The starting design was a nanobody modelled against a PPC domain-containing protein from Caulobacteraceae, where it lay across a patch of strands and adjoining loops. Nothing was measured: all structures and outcomes here are computed predictions.

Target sequence: MSAPLIQARRVRHPGASRFGRVLTAVGEHSRQALGFIQPGETIQGGVERLFLEMGATAGGFRLIGGRLAQAYYHVAGPRSDSARAVEYGAAIVIDGEALVVAASGSFGPSVDGKPLLHLHGALADAQGQGHGGHLNVERCIAGVGGVHVHLMAGSGFRQAADPETRFSTFFPVSELNDAPYEPH

Starting nanobody: QVQLVESGGGLVQPGGSLRLSCAASGFTFDDHAFNWVRQPPGKGLEWVSAISGRFGSTYYADSVEGRFTIIRDNDKKMVYLQMTSLKTEDTAVYYCARVPKGRFFRLGEPPEPEGQGTQVTVSS

Predicted starting complex, target first:
């Protein structure tokens, strides 16, 4: 398992952030938008376009309505070995319309600096069966009527290796630099 | 009388190529996703590839990614599996299978075959 962190009320870490289990960064300004992913766009393409139109490189977003014409998702399950507590199972493809019940995600630079989206959500298929998990934003395609999105830019996130979870995860960063916000 | 008829199998040397065909009749072809599955000698069914109905999105097992290409032709009601760089472990009976309209399917889980299949043998 991961190496233990010293879990006190305050934890000192040489040369890095001095946080407990929760990392926080505060942006001075945020902007919100309501956007629209056109029928036939992938969720990734639509969300990236909308953040680009806002002039933003990071933020949060929610799918607040509409239908997918195709959906693709994974469900995390327990790992049977070694380095991680969970793993994703086989992908599930909905080859047909799926109603967006609720979905939320994050957008920000990955470990290699390229844009990365994560999205989790719940859908209902044409037979009324519920589906939910980690949505593959490249393989989910907006359906007739499109998909409405609420976006919040101005919060900083970037992906980095996380020794505790042994995944690369998003964590908050200051809008002015790459370090998490720390009050002095 | 739903029918899926597989053909195009044969004996080929390692590194060779084959194109499998699946002719569909007795149902509305255009809205269905299709899978290729295979059964190696003495083993159970193994999922190979899928193609979605609406957008033609393609999916592959890790073992065939980059070597196999699934193709659909809605006008001819055909599904193909173009196989290249064949290996001895690709030896199997290959089947196509359809996904019912508007349904979901789990990648990696082979659906039940509906046809007789076509034998592919890769041997020196």
């Amino acid at each position: 398992m991961s190496a233990p962190l010293i879990q006190a009320r305050r934890v000192r870490h040489p040369g890095a952030s001095r946080f407990g289990r929760v990392l926080t960064a505060v942006g001075e300004h945020s902007r919100q938008a309501l956007g629209f992913i056109q029928p036939g766009e992938t969720i990734q393409g639509g969300v990236e376009r909308l953040f680009l139109e806002m002039g933003a490189t990071a933020g949060g977003f929610r799918l607040i309505g509409g239908r997918l014409a195709q959906a693709y998702y994974h469900v995390a399950g327990p790992r049977s070995d070694s380095a991680r507590a969970v793993e994703y199972g086989a992908a599930i493809v909905i080859d047909g319309e799926a109603l967006v019940v609720a979905a939320s995600g994050s957008f920000g630079p990955s470990v290699d600096g390229k844009p990365l989206l994560h999205l989790h959500g719940a859908l209902a298929d044409a037979q009324g069966q519920g589906h939910g998990g980690h949505l593959n934003v490249e393989r989910c395609i907006a359906g007739v009527g499109g998909v409405h999105v609420h976006l919040m830019a101005g919060s900083g996130f970037r992906q980095a290796a996380d020794p505790e979870t042994r995944f690369s995860t998003f964590f908050p960063v200051s809008e002015l630099n790459d370090a998490p916000y720390e009050p002095h | 009388q739903v029918q899926l008829v597989e053909s195009g199998g044969g004996l080929v040397q390692p590194g060779g190529s084959l194109r499998l065909s699946c002719a569909a009749s007795g149902f509305t072809f255009d809205d269905h996703a299709f899978n290729w599955v295979r059964q190696p000698p003495g083993k159970g069914l193994e999922w190979v590839s899928a193609i979605s109905g609406r957008f033609g999105s393609t999916y592959y097992a890790d073992s065939v990614e980059g070597r196999f290409t699934i193709i659909r032709d809605n006008d001819k009601k055909m599904v193909y599996l173009q196989m290249t760089s064949l290996k001895t472990e690709d030896t199997a009976v290959y089947y196509c299978a359809r996904v019912p309209k508007g349904r979901f399917f789990r990648l990696g889980e082979p659906p039940e075959p509906e046809g007789q299949g076509t034998q592919v043998t890769v041997s020196s």

Residues are numbered sequentially along each chain, not by an antibody scheme. The binder's R103, F105 and L107 paired backbone to backbone with the target's D95, V93 and A91. Binder S52, S57 and Y59 hydrogen-bonded to target Q70, while binder A33 and G53 made backbone hydrogen bonds to target D95.

## Variant 1: Y59D

Per the model, binding after Y59D moved sharply downward from the start. The tyrosine had hydrogen-bonded to target Q70 and rested against Y72, V93 and R139. With aspartate, the binder could not be placed reliably, perhaps because this design depended on the ring's packing.

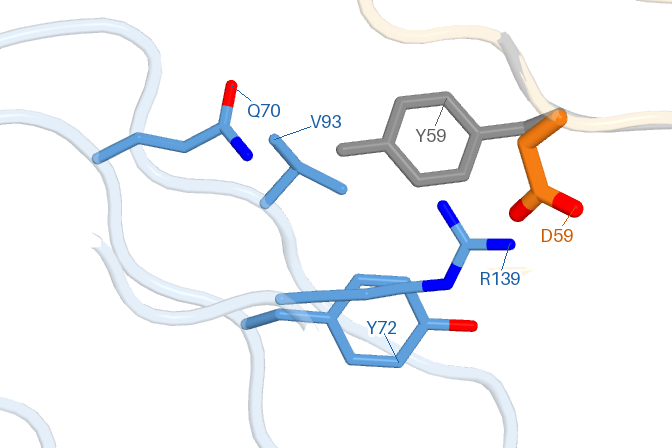
Y59D laid onto the earlier pose, with the old side chain gray, the new one orange, and target Q70, Y72, V93 and R139 blue. Throughout, dashed lines are the polar contacts of just the one model drawn; the description keeps to bonds found in a majority of the models.

## Variant 2: Y59I, F104N

After Y59I and F104N, predicted binding deteriorated greatly. The edits removed both the tyrosine and a phenylalanine that had lain against target I92, I94, Q129 and H131. No dependable pose emerged to show which loss mattered.

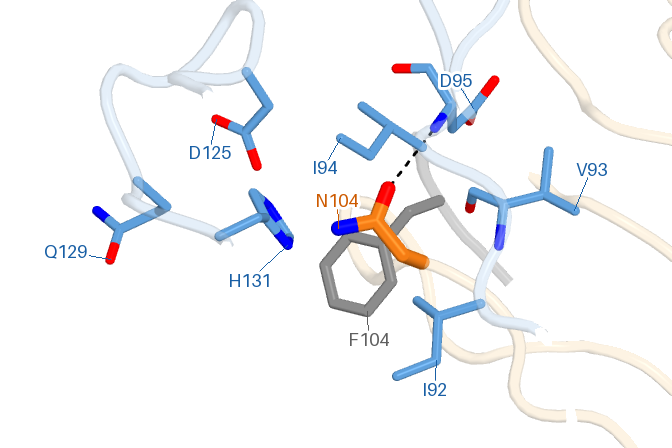
F104N beside target I92, I94, Q129 and H131.

## Variant 3: G53S, F104S

The computed effect of G53S with F104S was favorable for binding, making this the best design so far. Binder S53 kept the backbone bond to target D95 and added a hydrogen bond to it, as suits a hydroxyl near a carboxylate. Binder S104 retained only the packing against target I94. The new bond may have outweighed the lost packing, but neither edit was tried alone.

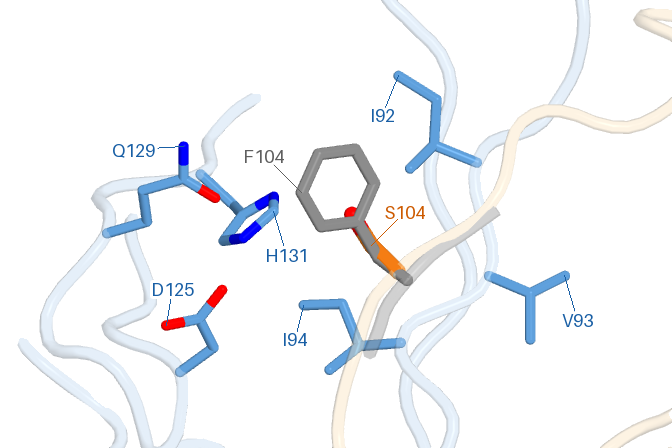
F104S beside target I92, I94, Q129 and H131.

## Variant 4: S53V, S104P

The S53V and S104P variant was expected to lose affinity relative to variant 3. Valine touched target D95 but lacked the bonding hydroxyl, while proline reached target H131 as well as I94. Binder R54 and F105 gained contacts with D95, yet binder A33 and S52 let go of target D95 and Q70, respectively. That was apparently a poor exchange.

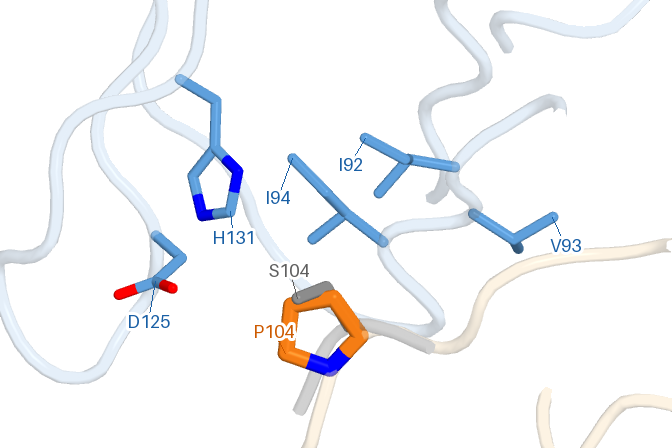
S104P near target I94 and H131.

## Variant 5: F55S, S104A

As I read the prediction, F55S with S104A was a loss for binding. The ring of binder F55 had covered target A69, Q70 and I141, whereas serine offered only a hydrogen bond to Q70. Binder S52 also lost its bond to Q70. Alanine preserved the contact with target I94, so the missing ring seemed the likelier cause.

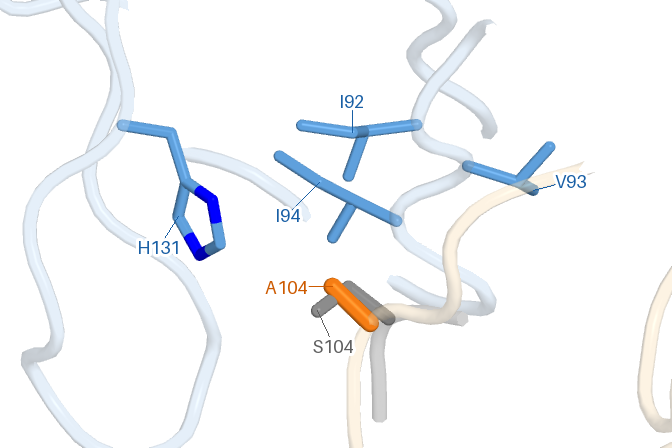
S104A near target I92, I94 and H131.

## Variant 6: S104R

Modelled binding moved far downward after S104R. Where serine had met only target I94, arginine lay against I92, I94 and H131 and hydrogen-bonded to Y73 and H131. These richer contacts did not explain the decline.

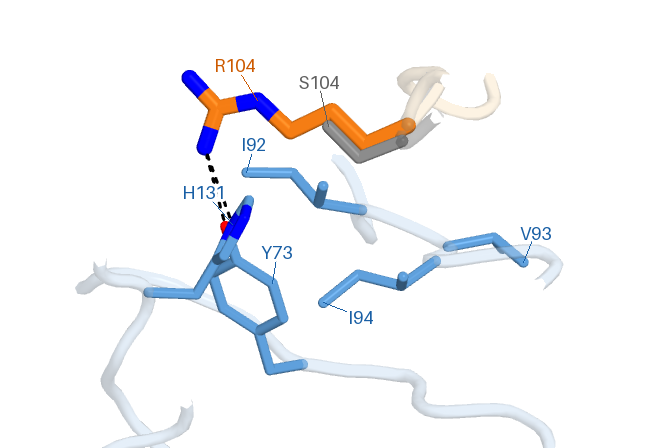
S104R among target Y73, I92, I94 and H131.

## Variant 7: D31N, L107Y

With D31N and L107Y, predicted binding deteriorated severely. Binder D31 had only grazed target D95, but binder L107 had nestled against target Y72, A91 and V93. The variant's placement was uncertain; a larger, more polar tyrosine may have fitted the leucine's site poorly.

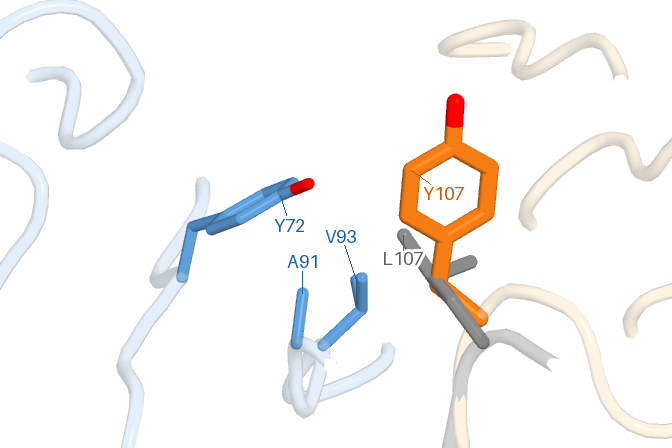
L107Y beside target Y72, A91 and V93.

## Variant 8: H32Q, A33H

The modelled effect of H32Q with A33H was strongly unfavorable for binding. Binder H32 had been peripheral, while A33 had sat against target D95 and made a backbone bond to it. Histidine might have crowded that close approach, though there was no trustworthy pose to check.

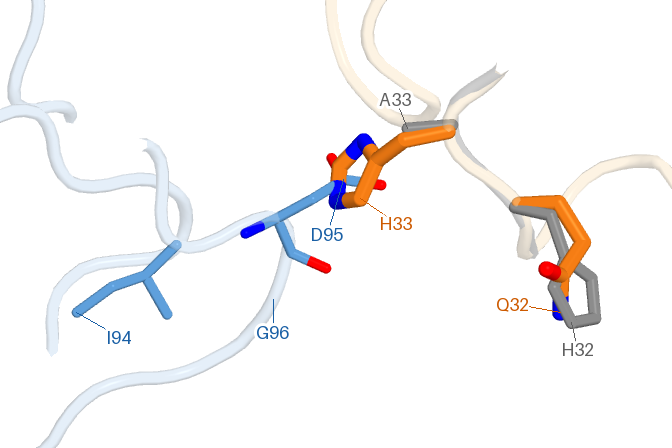
A33H and H32Q laid onto the earlier pose, near target I94, D95 and G96.

## Variant 9: S53I, L107Y

The S53I and L107Y variant was predicted to lose much of its affinity. Isoleucine removed the hydroxyl that had bonded to target D95, and tyrosine again replaced the leucine beside target A91 and V93. Neither variant containing L107Y settled convincingly on the target, which cast suspicion on that edit without isolating it.

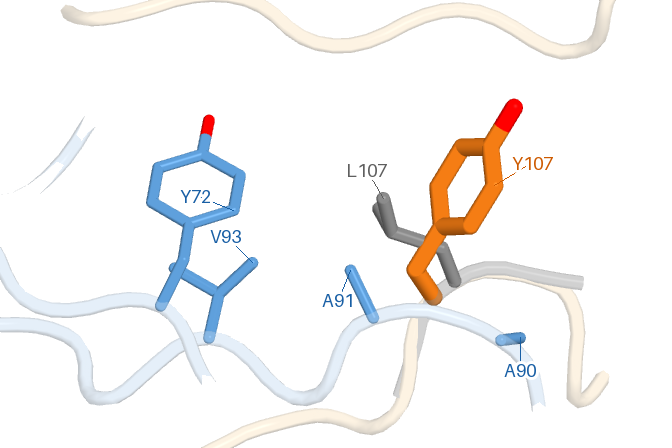
L107Y near target Y72, A90, A91 and V93.

## Variant 10: Y59Q

Judging by the model, Y59Q was a loss for binding. In the best design so far, still variant 3, the tyrosine leaned on target Y72, V93 and R139. Glutamine touched and hydrogen-bonded to Y72 but gave up the others, probably too high a price.

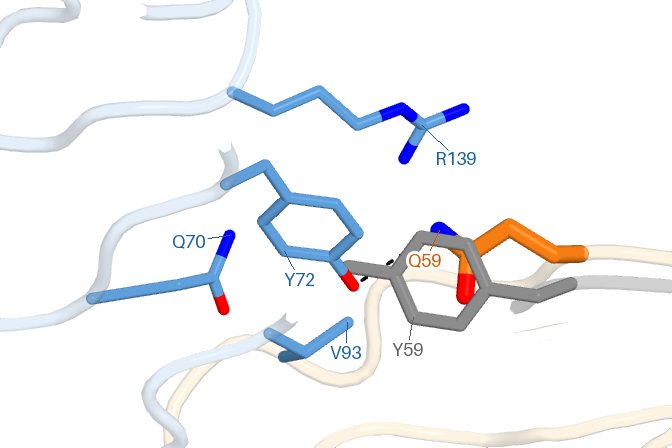
Y59Q beside target Q70, Y72, V93 and R139.

## Variant 11: S53R, R103Y

After S53R and R103Y, computed binding moved downward. Arginine bonded to the backbone of target D95 in place of serine's side-chain bond, and tyrosine added packing against target D125, A126 and Q127. Binder R54 even gained a salt bridge to target E97. However, binder A33 left target D95 and binder F55 left target I141, suggesting that the bulkier residues disturbed the existing fit.

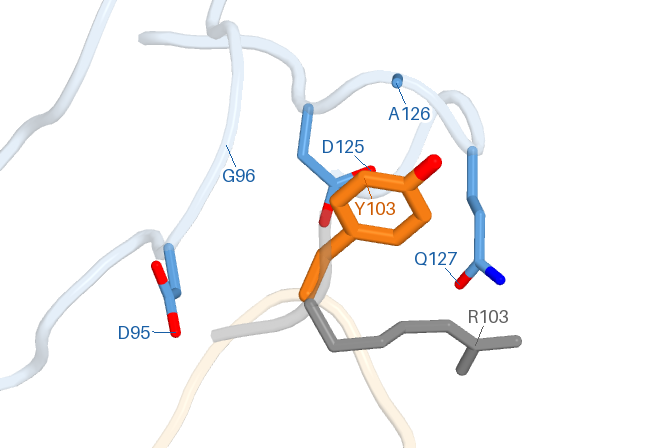
R103Y near target D95, D125, A126 and Q127.

## Variant 12: S52T, R103V

Predicted binding remained comparable after S52T and R103V, and the pair was not kept. Threonine preserved the hydrogen bond to target Q70 and added packing against Q70 and D95. Valine lost the arginine's backbone pairing with target D95, so a gain and a loss may have cancelled.

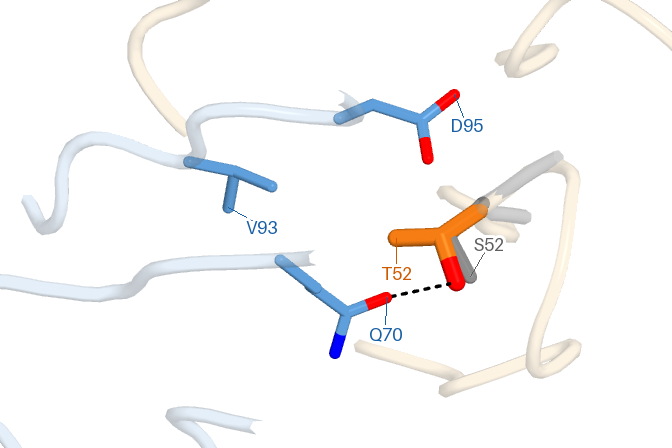
S52T beside target Q70, V93 and D95.

## Variant 13: R103S, R106N

The predicted effect of R103S with R106N was unfavorable for binding. Serine kept the backbone pairing with target D95, but asparagine only brushed target I92, where binder R106 had rested. Shorter reach or the removal of positive charge could have been responsible.

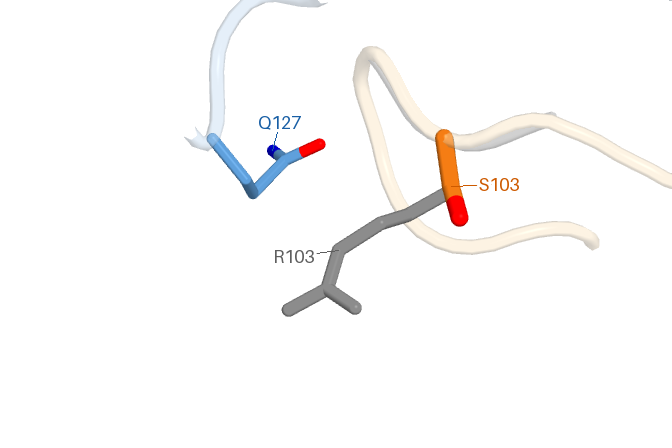
R103S near target Q127.

## Variant 14: Y59D

The Y59D variant, now made from variant 3, was predicted to gain affinity and became the best design so far. Aspartate exchanged the ring's packing for a hydrogen bond to target Y72 and a salt bridge with the positively charged R139. Binder T58 gained a backbone bond to R139, although binder L107 lost touch with Y72.

The same edit had fared very badly in variant 1. Only G53S and F104S distinguished the two cases, so together they presumably let the binder sit where aspartate could be useful.

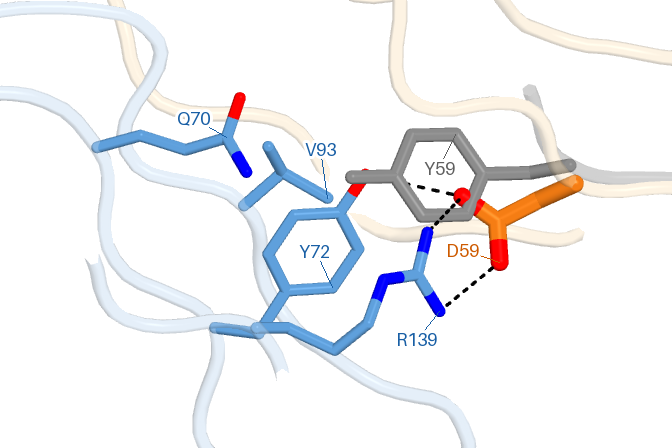
Y59D beside target Q70, Y72, V93 and R139.

## Variant 15: F105T

Per the model, F105T sent binding steeply downward from variant 14. Threonine kept the backbone pairing with target V93 but lost the ring's packing against it. Binder A33 and S104 also came away from target D95 and I94, respectively, suggesting that the phenylalanine helped seat the wider interface.

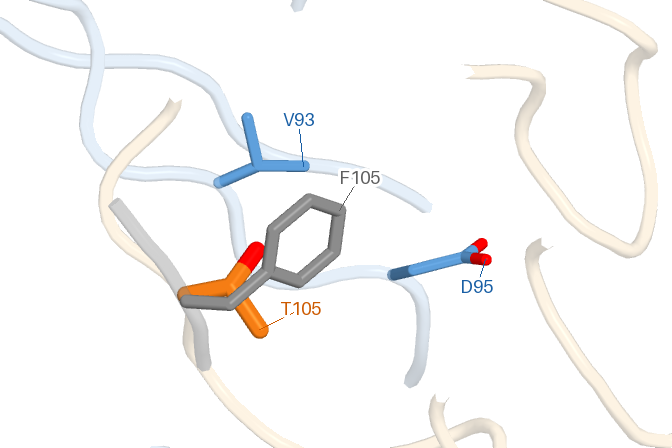
F105T beside target V93 and D95.

## Variant 16: S52T

With S52T alone, predicted binding improved, and the edit was carried forward. Threonine kept serine's hydrogen bond to target Q70 and, plausibly through its extra methyl group, pressed against Q70 and Y72. Binder D59 also gained packing against Y72. This variant differed from variant 12 in having both D59 and R103, so either could have accounted for the different outcome.

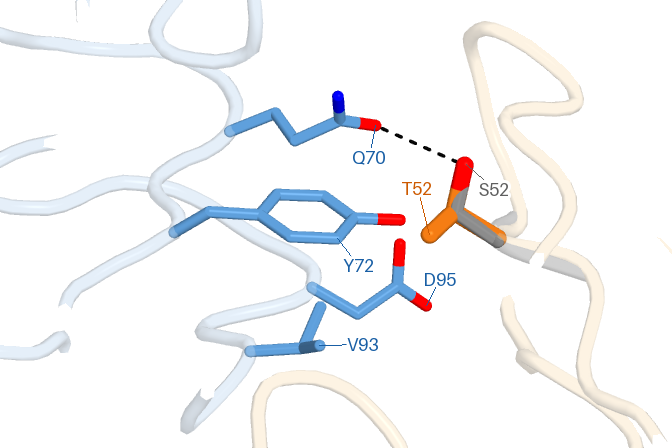
S52T beside target Q70, Y72, V93 and D95.

## Variant 17: D59Y, R106I

On my reading of the model, D59Y with R106I was a loss for binding against variant 16. Tyrosine restored packing against target V93 and R139 but gave up the salt bridge and the hydrogen bond to Y72. Binder T58 lost its bond to R139, and isoleucine scarcely reached target I92, the arginine's former partner. Either edit could have contributed.

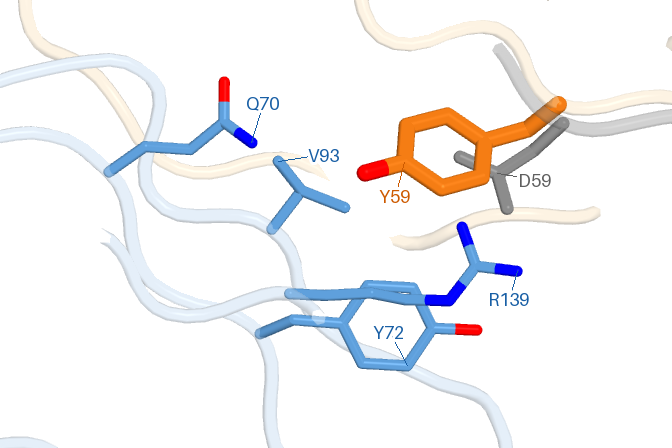
D59Y beside target Q70, Y72, V93 and R139.

## The resulting design

The best design overall was variant 16, carrying S52T, G53S, Y59D and F104S. It was predicted to bind far better than the start, with a confidently modelled interface.

Final nanobody: QVQLVESGGGLVQPGGSLRLSCAASGFTFDDHAFNWVRQPPGKGLEWVSAITSRFGSTDYADSVEGRFTIIRDNDKKMVYLQMTSLKTEDTAVYYCARVPKGRSFRLGEPPEPEGQGTQVTVSS

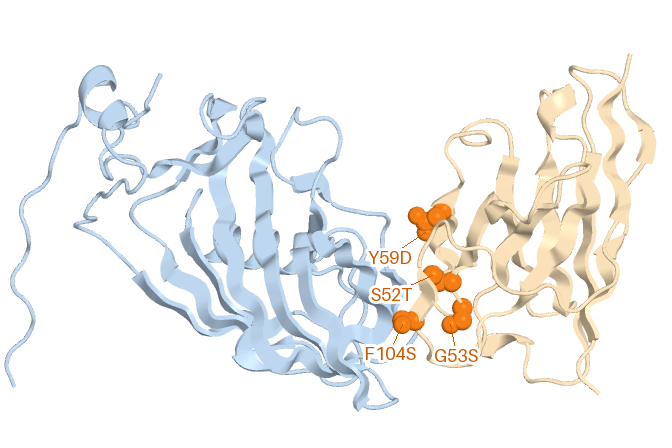
The whole final complex, with the target pale blue, the binder pale orange and the side chains that differ from the start as orange spheres.

The predictions favored a binder that paired its backbone with target A91 and V93 and covered that stretch with hydrophobic side chains, F105 and L107. Beside them, they favored the binder's long R106 against target I92 and a small serine at 104 against target I94.

Elsewhere, the preferred arrangement used short polar side chains: binder T52 and S57 for target Q70, binder S53 for target D95 and, once S53 and S104 were present, binder D59 for target Y72 and R139. The binder's small A33 beside target D95 and aromatic F55 over target A69 and I141 completed the fit.

The predictions argued most directly against arginine at binder position 104, threonine at 105 and glutamine at 59. Paired edits also cautioned against bulk at 33 or 53, tyrosine at 107, and shortening 55 or 106. Extra contacts alone did not ensure better predicted binding, and an edit's value could depend on the design that received it.